Client: The target is twitching motility protein PilT from Bacteroidia: MIQVSFRFYEELNNYLPEELRQVWVESNIETKASIGEIIQSLGIPPDEIDLVLVNQQSKSLDYLLQDGDRVSIFPVFESFDLSEMNQLREKPLRNPSFILDVHLGRLCKYLRMLGWDTLYSNQYTPEQMIELSLQEKRILLSRSIQLTRHKQLTHAWWVRSSNPLEQLKDLVTRLDLSSQADPLTRCLNCNNKLISIDKTEVVGRLEDRTAKYYSEFFVCRKCDQIYWKGSHYENMVKFIEQHLQTVN

The starting nanobody, numbered sequentially, is: QVQLVESGGGLVQTGGSLRLSCAASGRTFEIFMMGWFRQAPGKEREFVSSITRKGIISFYANSVKGRFTISRDNAKNTVYLQMNSLKAEDTAVYYCAAIIIVAYTKGGYDFKYYWGQGTQVTVSS

This is the structural model for those sequences.
Amino acid sequence: MIQVSFRFYEELNNYLPEELRQVWVESNIETKASIGEIIQSLGIPPDEIDLVLVNQQSKSLDYLLQDGDRVSIFPVFESFDLSEMNQLREKPLRNPSFILDVHLGRLCKYLRMLGWDTLYSNQYTPEQMIELSLQEKRILLSRSIQLTRHKQLTHAWWVRSSNPLEQLKDLVTRLDLSSQADPLTRCLNCNNKLISIDKTEVVGRLEDRTAKYYSEFFVCRKCDQIYWKGSHYENMVKFIEQHLQTVN
Amino acid sequence: QVQLVESGGGLVQTGGSLRLSCAASGRTFEIFMMGWFRQAPGKEREFVSSITRKGIISFYANSVKGRFTISRDNAKNTVYLQMNSLKAEDTAVYYCAAIIIVAYTKGGYDFKYYWGQGTQVTVSS
């Protein structure tokens, strides 16, 4: 058994019982343990942590704690607010909807491709995005940490990665959304629900190769866009399957 | 829906020892972080010690470190507080607490505390 002192900073204290918050706490650790194992035993999500200092030196979560260590744990700049989950913890977040800033246009297409209600416009002001997030209970996603830290927001996510597929992976994993994906139900252009349509009604609008190899089609009645299960769809389904198996 | 019953309190002289026990019933004991709190007359309730669900790590207030040891036995649904080198300022009603996450809000957790009725510890000179 070893003695270690811990202090958790900023938003990480929201994952702790009140008595452990914002103070150095003295602790005994029964067996050899890594910082990551302690964080997991406290229920703190490890991807909410940016920096760990042990005796004022940066260490990874794999560091094995030693007697007399003083450990400071710091969060990422912003954490996801999921206050709508307050209603029932035994139910997963169902049918989330999103509003995205102008920098997230590719992520918007991926979210719509997978069936999620996603608002996006390069014409939205920050004030409009905040208002829509509050009024429609949409999770606000932004590359701007200042926007996601706005006091009025209850649901915001600071998107750290610049890679759209990494953005999607992080979001789907954190919100446990992979089982809720419903591809080919939303228009990529306008977010309207798609409807299934008989091939004979659209065949004159299809390229010969598409008409030859595909039989199932969907249309957006607002945009008049036609969709089918092509290579883009297959790649996205494969991406979700691979990351479900690797993220667990 | 957990009920907690403390025992082991009493009168002890300075430098003595006591072992408090808290038996839990009603819900699965393993889902709770367990803690001990105390309240002296005219003072606010204060944290003494806590222990995680599997007992991997325990925490202590600075005032009791090195003198008190918390432990739990999940097979017996019981948490213990071994109190050594007792001082007059340790005189208080000691409360057992079961602590569980009930909600996730604003990038954090809401916790619910279930409390026992308390047991008196009196340390005389």
């Amino acid at each position: 058994m070893i003695q270690v002192s811990f202090r958790f900073y900023e938003e990480l204290n929201n994952y702790l019982p009140e008595e452990l918050r914002q103070v150095w706490v003295e602790s005994n650790i029964e067996t050899k343990a890594s910082i990551g194992e302690i964080i997991q035993s406290l229920g703190i999500p490890p991807d909410e942590i940016d920096l760990v200092l042990v005796n004022q030196q940066s260490k990874s979560l794999d560091y094995l704690l030693q007697d007399g260590d003083r450990v400071s744990i710091f969060p990422v700049f912003e954490s996801f607010d999921l206050s709508e989950m307050n209603q029932l913890r035994e139910k997963p977040l169902r049918n989330p909807s999103f509003i995205l800033d102008v920098h997230l246009g590719r992520l918007c297409k991926y979210l719509r491709m997978l069936g999620w209600d996603t608002l996006y416009s390069n014409q939205y002001t920050p004030e409009q995005m905040i208002e829509l997030s509050l009024q429609e209970k949409r999770i606000l996603l932004s590359r701007s940490i200042q926007l996601t830290r706005h006091k009025q927001l209850t649901h915001a996510w600071w998107v750290r990665s610049s890679n759209p597929l990494e953005q999607l992976k992080d979001l789907v994993t954190r919100l446990d959304l992979s089982s809720q994906a419903d591809p080919l139900t939303r228009c990529l252009n306008c977010n309207n629900k798609l409807i299934s349509i008989d091939k004979t009604e659209v065949v004159g609008r299809l390229e010969d190769r598409t008409a030859k190899y595909y039989s199932e089609f969907f249309v957006c009645r607002k945009c008049d866009q036609i969709y089918w299960k092509g290579s883009h769809y297959e790649n996205m389904v494969k991406f979700i399957e691979q990351h479900l198996q690797t993220v667990n | 829906q957990v009920q907690l019953v403390e025992s082991g309190g009493g009168l002890v002289q300075t430098g003595g020892s006591l072992r408090l026990s808290c038996a839990a019933s009603g819900r699965t004991f393993e889902i709770f972080m367990m803690g001990w709190f105390r309240q002296a007359p005219g003072k606010e309730r204060e944290f003494v010690s806590s222990i995680t669900r599997k007992g991997i790590i325990s925490f202590y207030a600075n005032s009791v470190k090195g003198r008190f040891t918390i432990s739990r036995d999940n097979a017996k649904n019981t948490v213990y507080l071994q109190m050594n080198s007792l001082k007059a300022e340790d005189t208080a009603v000691y409360y057992c607490a079961a602590i569980i996450i009930v909600a996730y809000t604003k990038g954090g957790y809401d916790f619910k505390y279930y409390w026992g009725q308390g047991t008196q510890v009196t340390v005389s000179s």

Consultant: Every structure and binding effect here is predicted, not measured.

Client: Do G to Q at position 108 and F to I at position 111, both in CDR3, improve affinity?

Consultant: No, predicted affinity is far poorer. Originally, F111 rests against the target's Y15, L16 and P17, while G108 grazes N14 and Y15. This candidate cannot be placed reliably. Losing the aromatic ring may be costly, but either mutation could be responsible. The starting nanobody remains the working design.

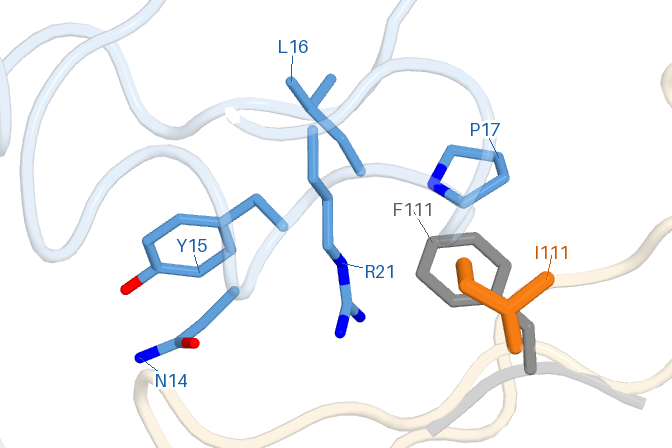
F to I at position 111, overlaid on the earlier pose, with the old side chain gray, the new orange, and target residues including Y15, L16 and P17 blue. Each close-up shows one of several predicted models, with close polar atoms joined by dashes; only those that persist from model to model count as bonds in the text.

Client: With T to V at position 52 in CDR2 and Y to H at position 109 in CDR3, is it a weaker or stronger partner?

Consultant: Stronger, the predictions suggest, so both enter the working design. Valine, like threonine, only brushes the target's S41 and L42. Histidine keeps tyrosine's hydrogen bonds to target N14 and G43 and its packing against Y15, but no longer packs against G43. The binder shifts, adding contacts from its M33, I56 and Y60 to target P17, I38 and N28 respectively, which may explain the gain.

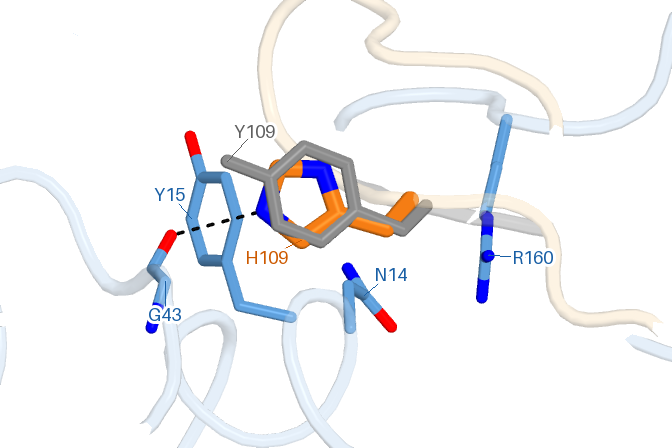
Y to H at position 109, near target N14, Y15 and G43.

Client: What is your verdict on I to K at position 56 and F to L at position 59 in CDR2, with K to V at position 106 in CDR3?

Consultant: Unfavourable; predicted binding falls sharply. Lysine keeps the backbone bond to target E30 but loses isoleucine's packing against E30 and I38. The smaller leucine no longer reaches target L42, and the binder's M33 and I57 lose contacts as it shifts. V106 newly meets target W158, apparently too little to offset the thinner hydrophobic packing.

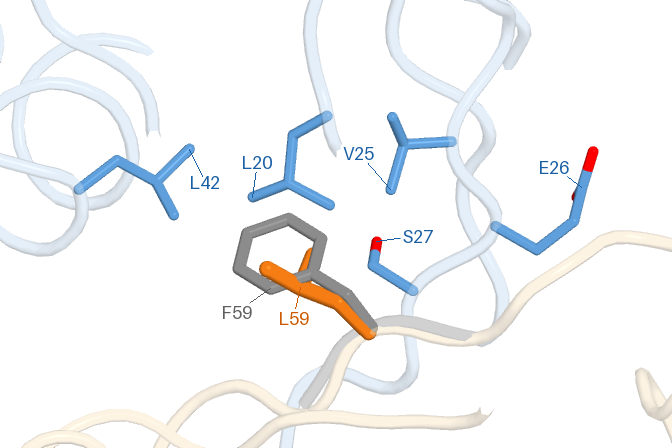
F to L at position 59, near target L20, V25, S27 and L42.

Client: Do H to W at position 109 and F to Q at position 111 make a better binder than the working design?

Consultant: No, a much poorer one is predicted. Both original CDR3 rings lie against target Y15, and no dependable pose emerges for their replacements. Tryptophan may be too bulky, or glutamine too polar for the target's L16 and P17.

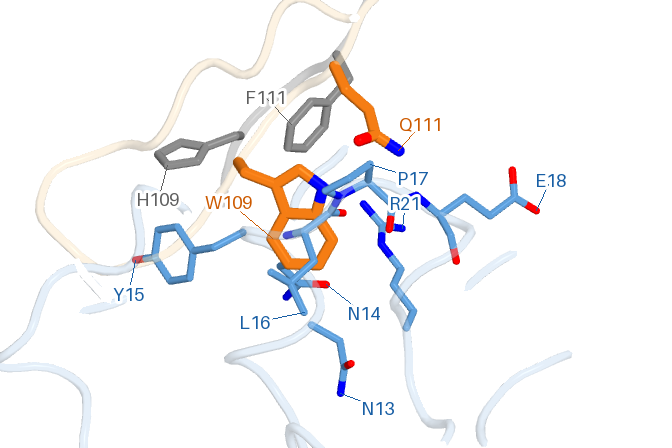
H to W at position 109 and F to Q at position 111, overlaid on the earlier pose near target Y15, L16 and P17.

Client: Is binding gained or reduced with M to S at position 33 in CDR1, plus G to P at position 108 and Y to F at position 113 in CDR3?

Consultant: Greatly reduced, by prediction. In the working design, M33 covers target P17, and Y113 hydrogen-bonds to target E19. Serine offers less nonpolar surface, phenylalanine lacks the hydroxyl, and proline restricts the loop. Any could matter, but the new pose is too uncertain to tell.

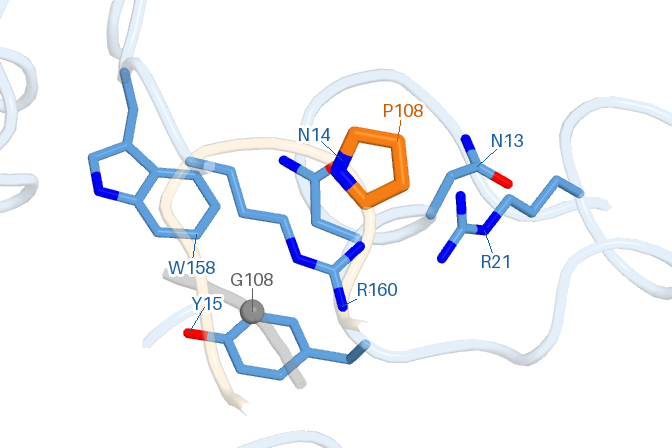
G to P at position 108, overlaid on the earlier pose near target N14 and Y15.

Client: Does affinity improve with V to T at position 102, K to P at position 106 and H to Y at position 109, all in CDR3?

Consultant: No, computed affinity is about equal, so the working design stands. Positions 102 and 106 make no lasting contact before or after. Tyrosine regains packing against target G43, perhaps balancing the loss of M33's contact with target P17 and Y60's hydrogen bond to target N28.

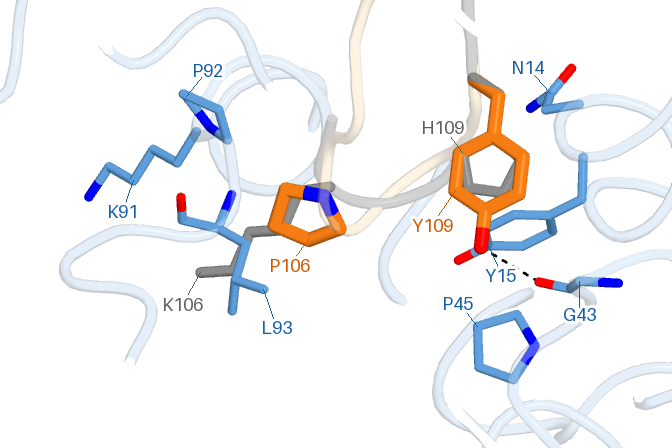
H to Y at position 109 and K to P at position 106, with target Y15, G43 and P92.

Client: Is the candidate with H to Y at position 109 and K to E at position 112 weaker or stronger?

Consultant: Stronger, as modelled, and both mutations are kept. Tyrosine again adds packing against target G43, and the pose moves. Neither residue at CDR3 position 112 holds a target contact. Since tyrosine brings no net gain in the previous candidate, the charge reversal may help, though the contacts do not show how.

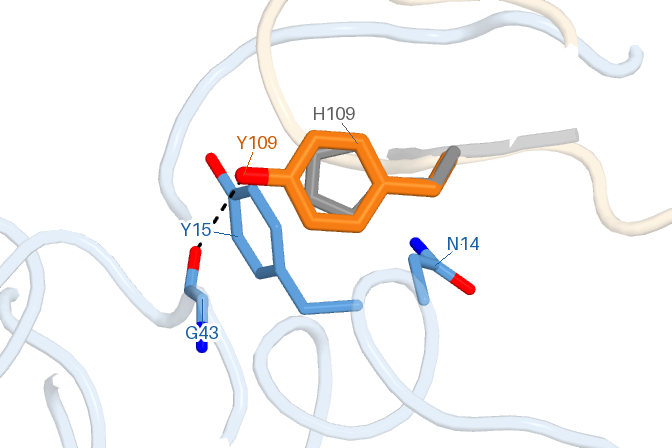
H to Y at position 109, near target N14, Y15 and G43.

Client: How would you judge K to S at position 54 and I to V at position 57, in CDR2?

Consultant: Neutral; predicted binding is flat, and the working design stays. The shorter valine holds target I29 and I38 but loses F6 and S27. Meanwhile the binder's V52 settles against target S41, which S54 now skims, possibly compensating.

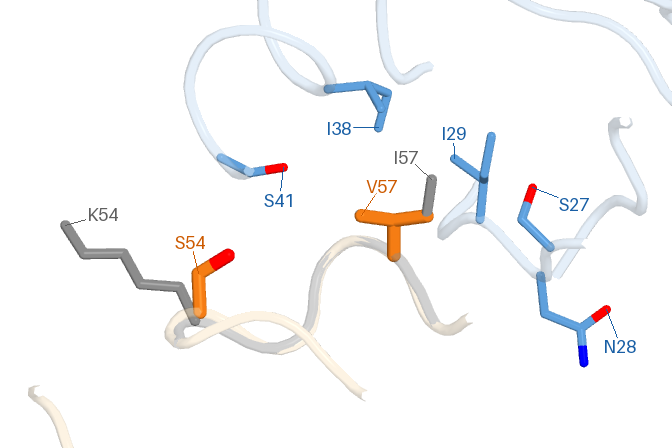
I to V at position 57 and K to S at position 54, near target I29, I38 and S41.

Client: Is the binder better with V to Q at position 52, G to D at position 107 and F to L at position 111?

Consultant: No, it is expected to be far poorer. The working design's G107, in CDR3, hydrogen-bonds through its backbone to target Y15, which F111 also contacts. With no trustworthy new pose, the cause is unclear, although replacing the ring at 111 again accompanies a large loss.

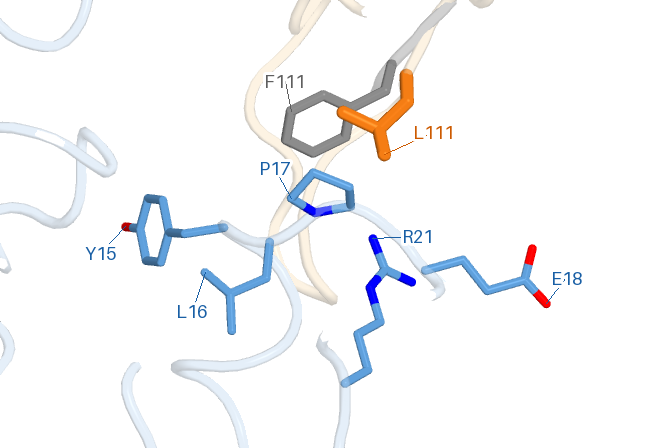
F to L at position 111, overlaid on the earlier pose near target Y15, L16 and P17.

Client: Is binding gained or reduced with F to H at position 32, K to S at position 54 and Y to R at position 104?

Consultant: Gained, in the predictions, and all three join the working design. None of the old residues steadily touches the target. Now H32 in CDR1 packs against target L42 and hydrogen-bonds to its backbone, R104 in CDR3 packs and hydrogen-bonds with target Y15, and S54 brushes target S41. The binder's M33, V52 and Y113 also gain contacts, while G107 loses its bond. The new hydrogen-bond donors plausibly help, but neither is tested alone.

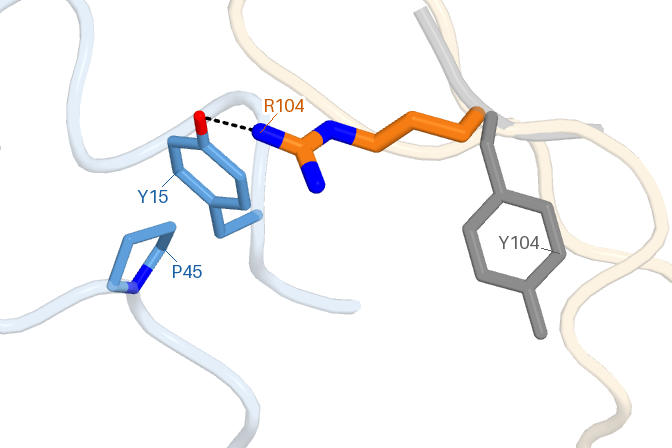
Y to R at position 104, near target Y15 and P45.

Client: Do I to T at position 99 and G to A at position 107, in CDR3, give better affinity?

Consultant: No, modelled affinity is poorer. Residue 99 still meets target P17, and 107 still grazes target E11, N14 and Y15, so the contacts leave this unexplained. Polar threonine may suit proline less well, or the loop may need glycine's flexibility.

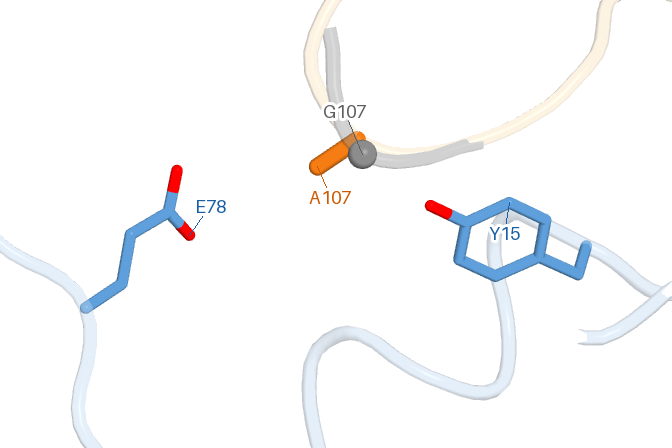
G to A at position 107, with target Y15 and E78.

Client: Do I to F at position 57 and G to Q at position 107 make a weaker or stronger partner?

Consultant: Much weaker, the predictions indicate. Phenylalanine keeps isoleucine's contacts and adds target L42, and Q107 gains a backbone hydrogen bond to target N14, while the binder's I56 loses target A33. That hardly explains the drop; crowding in CDR2 or strain in CDR3 might.

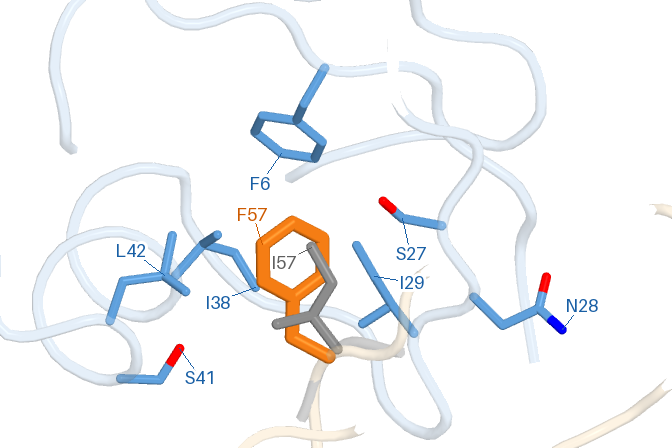
I to F at position 57, near target F6, I29, I38 and L42.

Client: What is your verdict on G to I at position 55 in CDR2 and Y to F at position 109?

Consultant: Neutral; computed binding is about level, and neither is kept. Position 55 trades a glancing contact with target E30 for one with M1. Phenylalanine retains tyrosine's packing but loses the hydrogen bond to target G43, suggesting the hydroxyl is dispensable. The binder's M33 and V52 also lose some packing.

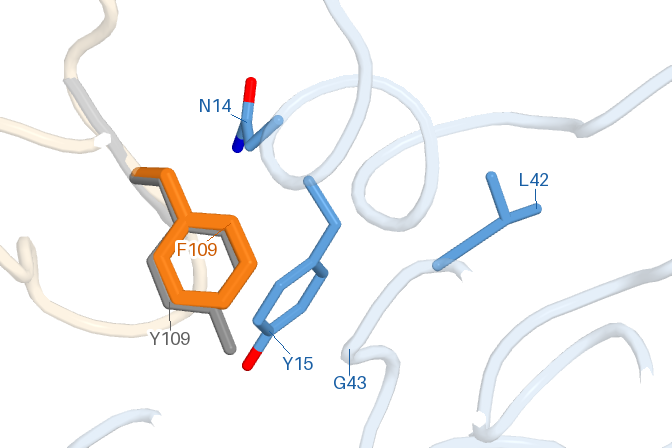
Y to F at position 109, near target N14, Y15 and G43.

Client: Do F to A at position 59, G to K at position 107 and F to M at position 111 improve on the working design?

Consultant: No, predicted binding is poorer. Lysine forms salt bridges with target E11 and E78, but alanine gives up close packing against target L20, V25, S27 and L42, and methionine loses target Y15. The binder's H32 and M33 lose packing too. The missing rings may outweigh the new charge pairs.

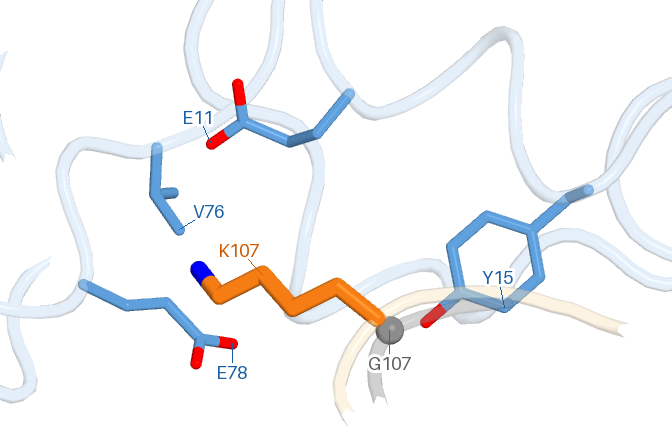
G to K at position 107, near target E11 and E78.

Client: Which design comes out best?

Consultant: The one with F to H at position 32, T to V at 52, K to S at 54, Y to R at 104 and K to E at 112. It has a confidently modelled interface and is predicted to bind far better than the start: QVQLVESGGGLVQTGGSLRLSCAASGRTFEIHMMGWFRQAPGKEREFVSSIVRSGIISFYANSVKGRFTISRDNAKNTVYLQMNSLKAEDTAVYYCAAIIIVARTKGGYDFEYYWGQGTQVTVSS

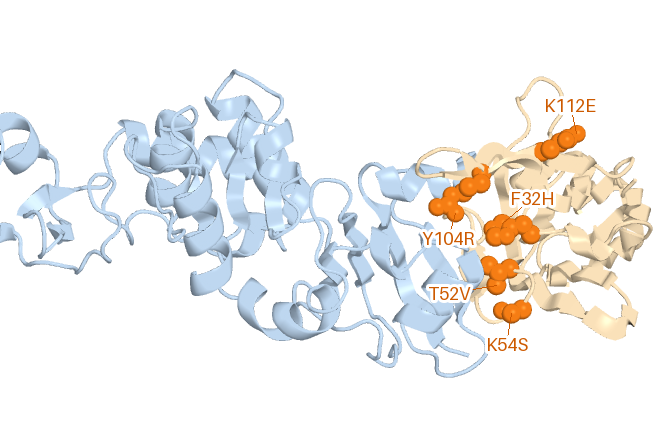
The final complex, with the target pale blue, the binder pale orange and the mutated side chains as orange spheres.

Client: What does this target want from a binder?

Consultant: The predictions favour backbone pairing of binder positions 56, 58 and 60 with target E30, N28 and E26, supported by branched hydrophobic side chains at 56 and 57 and phenylalanine at 59. Framework F37 and F47 cover target E19, and K65 forms a salt bridge with target E26.

Along the target's stretch from N14 to L20, they favour rings at binder positions 109 and 111, nonpolar M33 and I99, and hydrogen-bonding R104 and Y113, with H32 bonding to target L42 nearby.

They argue against replacing F59, F111 or the glycines at 107 and 108, or enlarging I57, although all that evidence comes from combined mutations. Extra contacts, even salt bridges, do not guarantee better predicted binding.